# Mutating a minibinder against UPF0311 protein LH20_13450

The target was UPF0311 protein LH20_13450 from Alphaproteobacteria.

Target sequence: MEEPRFRFLCSYRATFTEPQQMVGKAHFGRRMIAALTGGEVEGDRLRGRVMPSGGDWATIDDNDTLRLDARITMETHDGALIYVSYRGILRPLSAAHKHARNGGPQTPEEKAEVYFRTTPMFETGDERYAWLNDIVAVGLGASIGGAVRYDVFELL

Starting binder: SKQKINPGLMLYIFENFLDRQLRLGKITKEEQKERAAEFKKMTPEQQAEAVDKVVEVLRAERAQ

Predicted structure:
């Protein structure tokens, strides 16, 4: 049986409007919407900025789990627009929140405590980046001082 | 150094913890209502301390 292989795609950092939009409890948990204010994209294959649009329509449940449902736009350094949509899981949320309040770099123990993973999908009509339309990727997330950072890997 | 205050997220973490405690039979609905009301009256610093205790309780549950 072949094991999956991954290739680094990019890292990106995103910031959000504060306060988040607290929609409240319904029948699936509590909805919290985080609207993006911007960010940076770094990588040899993909670099630029996160546009100040989009957001995460997250839910938070009584099992200390945040479920991401995000839609963002990246603008490449050379002017292409890339739509990125992703779902994900962040747990345990309470510990992740405590780590983020401290503001500094996470310790190895803090990184090991939190599962923060996403499944981004890409869409663009720009020929230079059209290969993004045809890949499957995963993201490794971290909360850092009022922002989130993702390291994104292409599944080969 | 600067800290960002996120009172809505702290409230959600605490309220979800109370929902969990109720579901597990560890508190009553009346106790849930009382603790939620007390939390909302706390300062941001007191709320962070209460959430820190929630973190420790949940860490202990995961360790079992």

All structures were computed rather than measured, so every effect on binding is a prediction.

## Round 1: Asn16→Lys

The binder's Asn16→Lys mutation was predicted to hurt binding. In helix 1, asparagine had hydrogen-bonded to the target's Arg30 and the backbone of Ile60 and Asp61. Lysine traded these bonds for a salt bridge with target Asp62, and binder Tyr12 lost its hydrogen bonds to the target backbone. A long, positive side chain may have fitted poorly beside Arg30. The starting design remained the current lead.

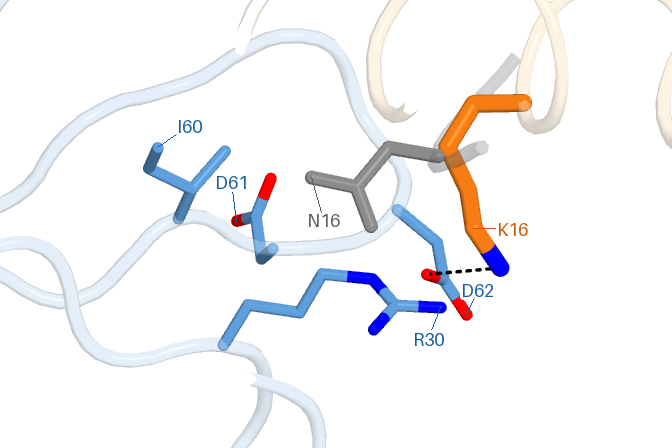
Asn16→Lys, with the old side chain gray, the new one orange, and target Arg30, Ile60, Asp61 and Asp62 blue. Each close-up shows one of several predicted models, with close polar atoms joined by dashes; the text counts only contacts that most of the models share.

## Round 2: Tyr12→Trp and Asp52→Tyr

If Tyr12→Trp and Asp52→Tyr were made, the models indicated, binding would be severely compromised. Tyr12 had nestled against target Met22, Arg30, Arg31, Met32 and Ile60, hydrogen-bonding to the backbone of Val23, Gly24 and Arg31. Asp52, in helix 3, had paired with target Arg101. The mutant could not be placed reliably on the target, and neither mutation could be blamed alone. Both were dropped.

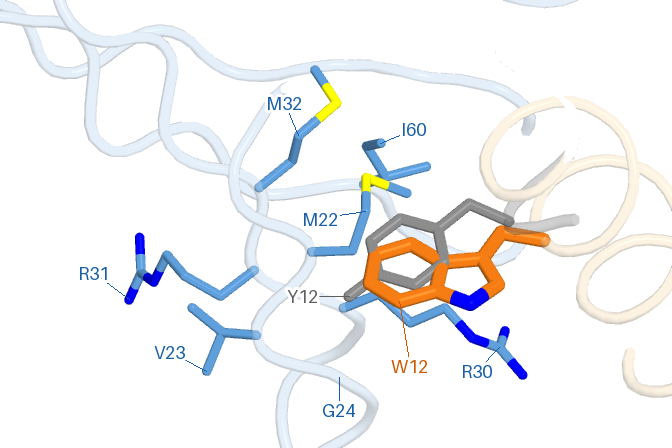
Tyr12→Trp among target Met22, Arg30, Arg31, Met32 and Ile60.

## Round 3: Leu58→Met

With Leu58→Met, the binder was predicted to grip the target about as well as before. Leucine, in helix 3, had rested against target Asp64, whereas methionine only grazed Asp64 and Ser94. A nonpolar side chain probably gained little from that acidic neighbor anyway. The current lead stood.

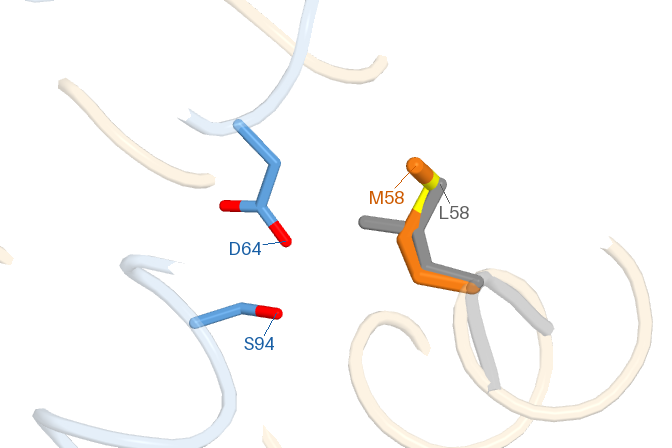
Leu58→Met beside target Asp64 and Ser94.

## Round 4: Arg23→Tyr

The Arg23→Tyr mutation seemed to hurt modeled binding. From helix 1, arginine had formed a salt bridge with target Asp62 and a hydrogen bond with Asn63. Tyrosine made no lasting contact, and binder Asn16 and Arg20 also lost hydrogen bonds to the target backbone. This acidic loop apparently preferred a positive partner, and arginine stayed.

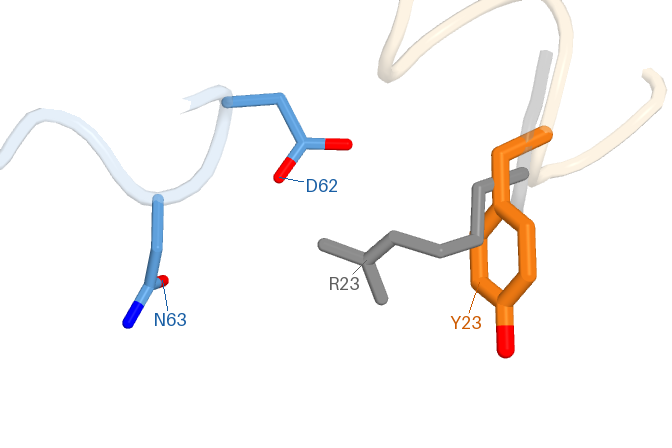
Arg23→Tyr beside target Asp62 and Asn63.

## Round 5: Lys4→Ser and Leu58→Val

Were Lys4→Ser and Leu58→Val made, predicted binding would be essentially untouched. Serine, in the binder's N-terminal loop, gave up lysine's salt bridge with target Glu18, and valine merely brushed target Asp64, Pro92 and Ser94. Salt bridges from binder Glu56 to target Lys98 and from binder Arg62 to target Glu113 also disappeared, suggesting that some charge pairs were dispensable. Neither mutation was kept.

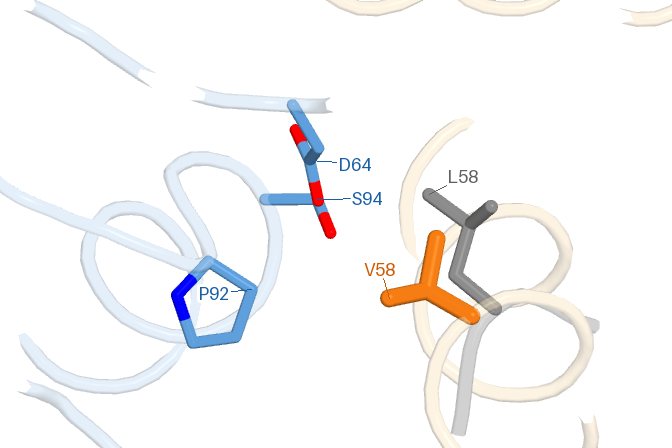
Leu58→Val near target Asp64, Pro92 and Ser94.

## Round 6: Asp52→Glu

With Asp52→Glu, the binder gripped the target less well in the models. The longer acid kept the salt bridge with target Arg101 and added another with Lys98, but binder Val55 no longer lay against that lysine. The new charge pair may have cost a more useful nonpolar contact. The current lead kept aspartate.

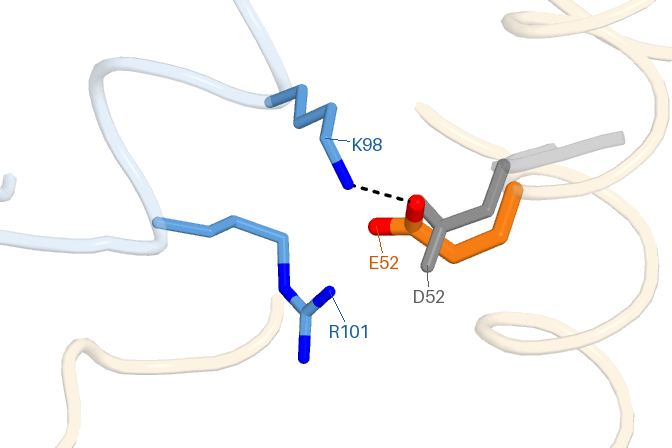
Asp52→Glu with target Lys98 and Arg101.

## Round 7: Arg62→Trp

The Arg62→Trp mutation appeared to hurt predicted binding badly. Near the end of helix 3, arginine had leaned on target Pro92 and paired with Glu113; tryptophan lay against target Arg91 instead. Because the same salt bridge had vanished harmlessly in round 5, the bulky ring or the lost proline contact may have mattered more. The mutation was rejected.

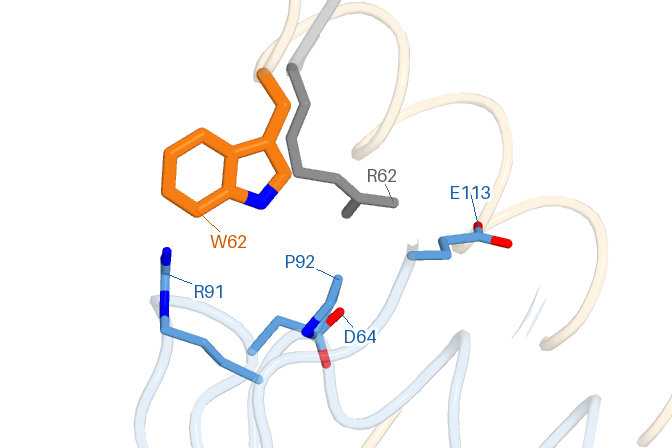
Arg62→Trp near target Arg91, Pro92 and Glu113.

## Round 8: Glu15→Asp

If Glu15→Asp were made, binding would be expected to stay about the same. Glutamate in helix 1 had formed a salt bridge with target Arg30, which the shorter aspartate scarcely reached. Binder Asp19 also paired with Arg30, perhaps making the lost bridge redundant. The current lead was unchanged.

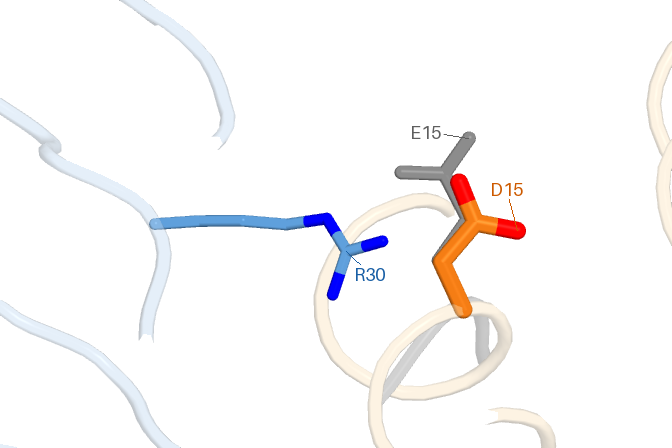
Glu15→Asp beside target Arg30.

## Round 9: Tyr12→Gln and Leu58→Gln

With Tyr12→Gln and Leu58→Gln, the binder's predicted grip was far weaker. No dependable bound arrangement emerged. The pair removed the aromatic ring held by target Met22, Met32 and Ile60, along with the leucine beside target Asp64. Since position 58 had tolerated other residues, losing tyrosine was the likelier cause, although it was not tested alone. Both mutations were discarded.

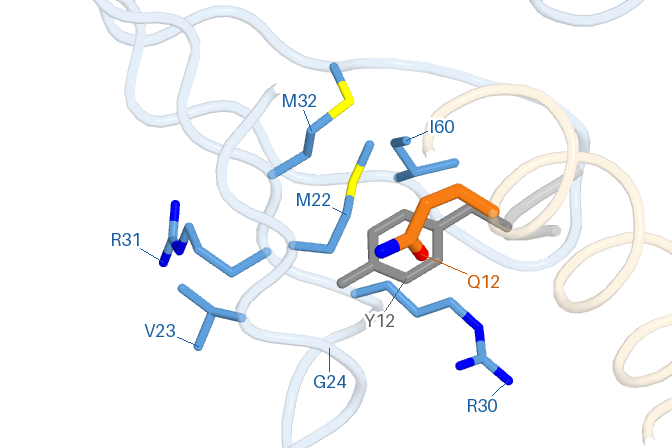
Tyr12→Gln among target Met22, Arg30, Arg31, Met32 and Ile60.

## Round 10: Ile5→Leu

The Ile5→Leu mutation was predicted to help binding. Isoleucine in the N-terminal loop had found no steady partner, whereas leucine settled against target Arg101. Moving the branch point away from the backbone may have let the side chain meet the arginine's nonpolar stem. This variant became the current lead.

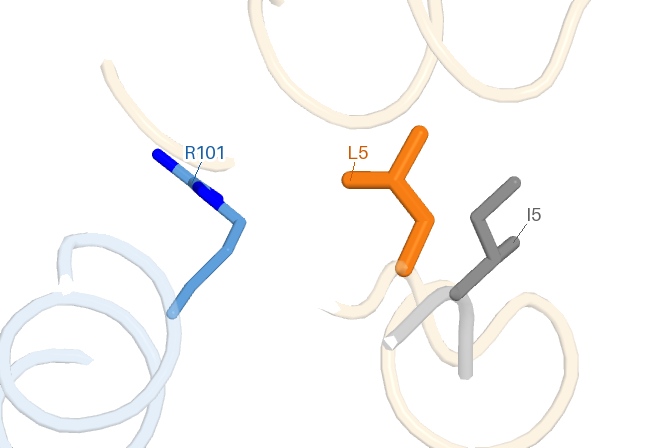
Ile5→Leu beside target Arg101.

## Round 11: Asp52→Glu and Val55→Ala

If Asp52→Glu and Val55→Ala were added, computed binding would be compromised. Valine in helix 3 had covered target Ser94, Ala95 and Lys98, but alanine reached only Ser94. Glutamate kept the bridge to target Arg101 without touching Lys98. Asp52→Glu had already been unfavorable alone, so alanine's share was uncertain. Neither was adopted.

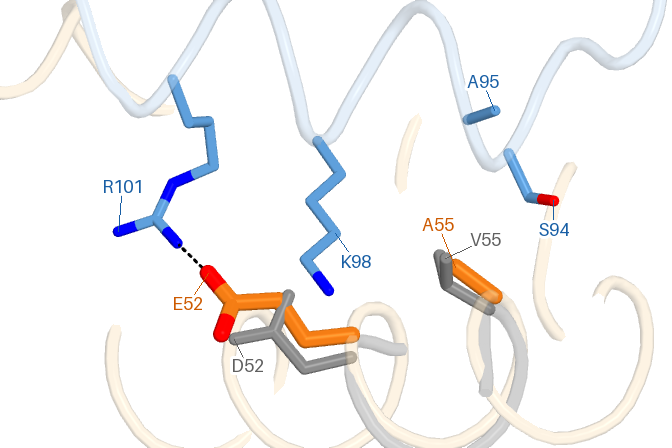
Val55→Ala and Asp52→Glu with target Ser94, Ala95, Lys98 and Arg101.

## Round 12: Lys4→Asn and Leu58→Gly

With Lys4→Asn and Leu58→Gly, the binder was predicted to grip better. Asparagine replaced the salt bridge to target Glu18 with a hydrogen bond, and its backbone bonded to that of target Arg101. The backbone of binder Leu5 gained a hydrogen bond to target His97, and binder Leu9 reached target Leu93. Glycine gave up the contact with target Asp64. A better-seated N-terminal loop was a plausible explanation, though the mutations were not separated. Both entered the current lead.

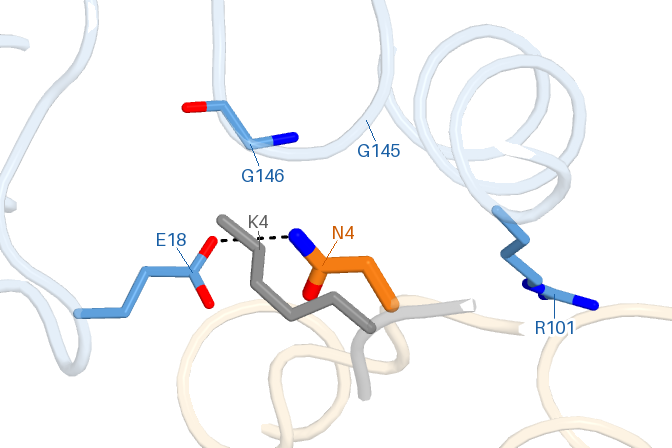
Lys4→Asn near target Glu18, Arg101, Gly145 and Gly146.

## Round 13: Arg23→His and Val55→Asp

Together, Arg23→His and Val55→Asp seemed to hurt modeled binding severely. Histidine lost arginine's salt bridge with target Asp62. Aspartate still touched target Ser94 and Ala95, but exchanged valine's packing against Lys98 for a salt bridge, which may not have repaid the cost of partly burying a charge. Either mutation could have contributed, and both were dropped.

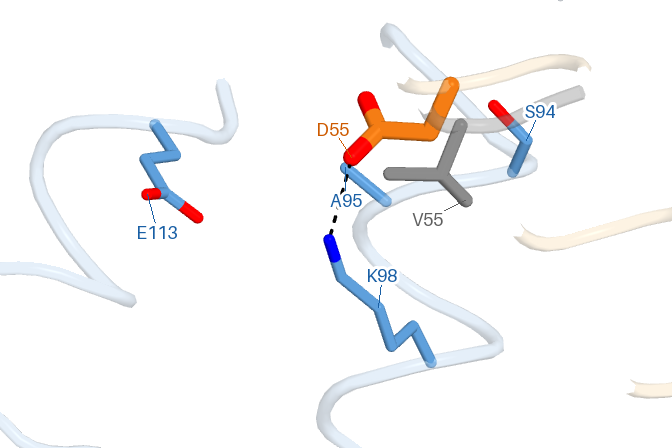
Val55→Asp near target Ser94, Ala95, Lys98 and Glu113.

## Round 14: Leu5→Phe and Asn16→Ala

Were Leu5→Phe and Asn16→Ala made, predicted binding would be improved. Phenylalanine preserved the contact with target Arg101 and the backbone bond to His97, while binder Gln3 gained a hydrogen bond to target Asn102. Alanine surrendered asparagine's hydrogen bonds to target Arg30 and Asp61 and only skimmed that surface. An aromatic face may have suited Arg101, or a small residue may have eased crowding at position 16; the contacts did not settle the matter. The pair joined the current lead.

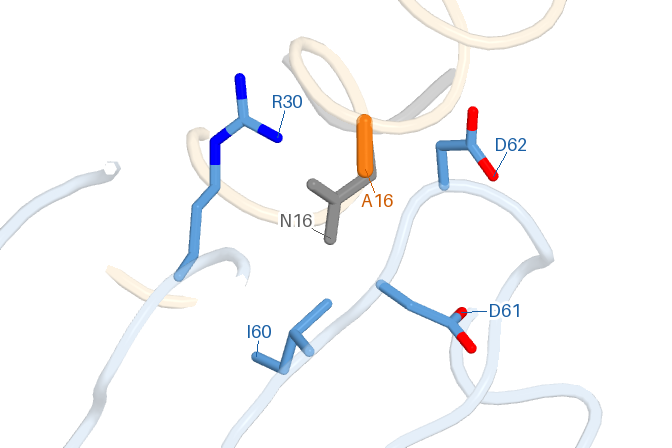
Asn16→Ala near target Arg30, Ile60, Asp61 and Asp62.

## Round 15: Gln3→Leu and Ile13→Ala

With Gln3→Leu and Ile13→Ala, the binder's modeled grip weakened. Leucine in the N-terminal loop lost the hydrogen bond to target Asn102. In helix 1, isoleucine had spanned target Leu93, Ser94 and His97, whereas alanine touched only Leu93. Binder Phe5 gained contacts, but binder Asn4 and Tyr12 lost hydrogen bonds to the target backbone, suggesting that the pair shifted the fit. The current lead stood.

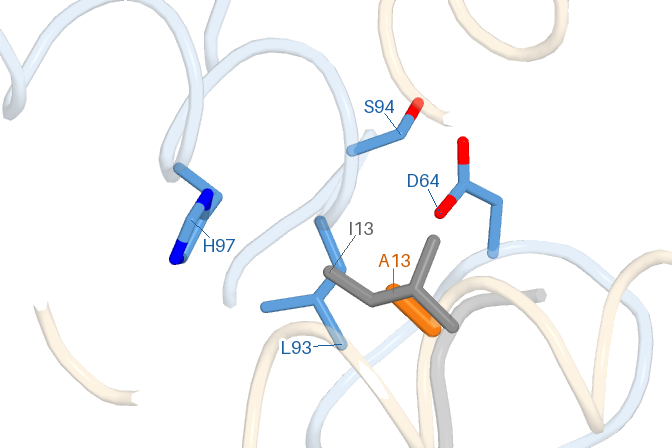
Ile13→Ala near target Leu93, Ser94 and His97.

## Round 16: Ile13→Gln and Arg23→Asn

The Ile13→Gln and Arg23→Asn mutations were predicted to hurt binding greatly. Glutamine offered a hydrogen bond to target His97 in place of isoleucine's nonpolar packing. Asparagine lost the bridge to target Asp62, and binder Arg20 let go of target Asp62 and Asn63. Weakening both patches at once probably explained the size of the effect. Neither mutation was kept.

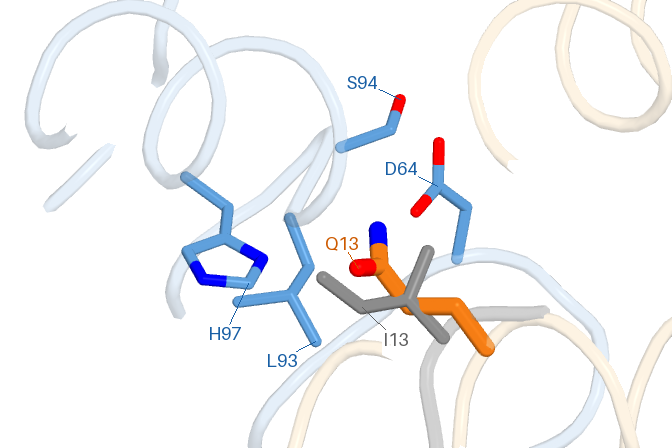
Ile13→Gln near target Leu93, Ser94 and His97.

## The final design

The best design came from round 14. It carried Lys4→Asn, Ile5→Phe, Asn16→Ala and Leu58→Gly, had a confidently modeled interface, and was predicted to bind far better than the start.

Final binder: SKQNFNPGLMLYIFEAFLDRQLRLGKITKEEQKERAAEFKKMTPEQQAEAVDKVVEVGRAERAQ

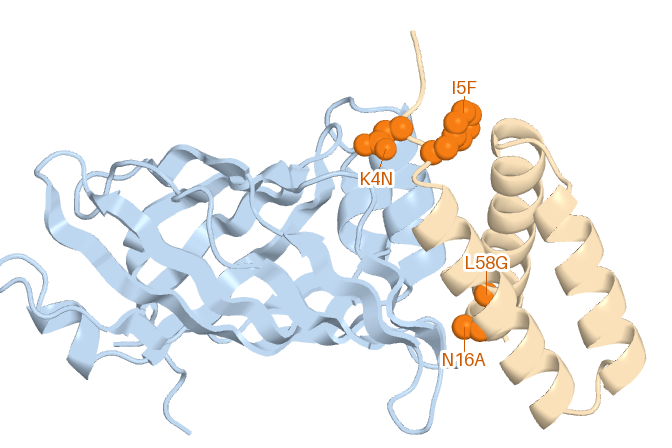
The final complex, with the target pale blue, the binder pale orange and side chains that differ from the start as orange spheres.

## What the target wants from a binder

In binder helix 1, the predictions favored tyrosine at 12, combining aromatic packing with hydrogen bonds to the target backbone, and a substantial nonpolar residue at 13 against target Leu93 and His97, although both inferences rested on paired mutations. They also favored arginine at 23, facing target Asp62.

In helix 3, they favored the short acid Asp52, nonpolar Val55 and Arg62. The gains came with Asn4 and a leucine or phenylalanine at 5, which laid the binder's loop along target His97 and Arg101. Binder position 16 accepted alanine alongside Phe5, while 15 tolerated aspartate and 58 several replacements.

The models argued against lysine at 16, glutamate at 52, tryptophan at 62, and designs that replaced Tyr12, Ile13, Arg23 or Val55. A new salt bridge did not rescue designs that lost existing packing.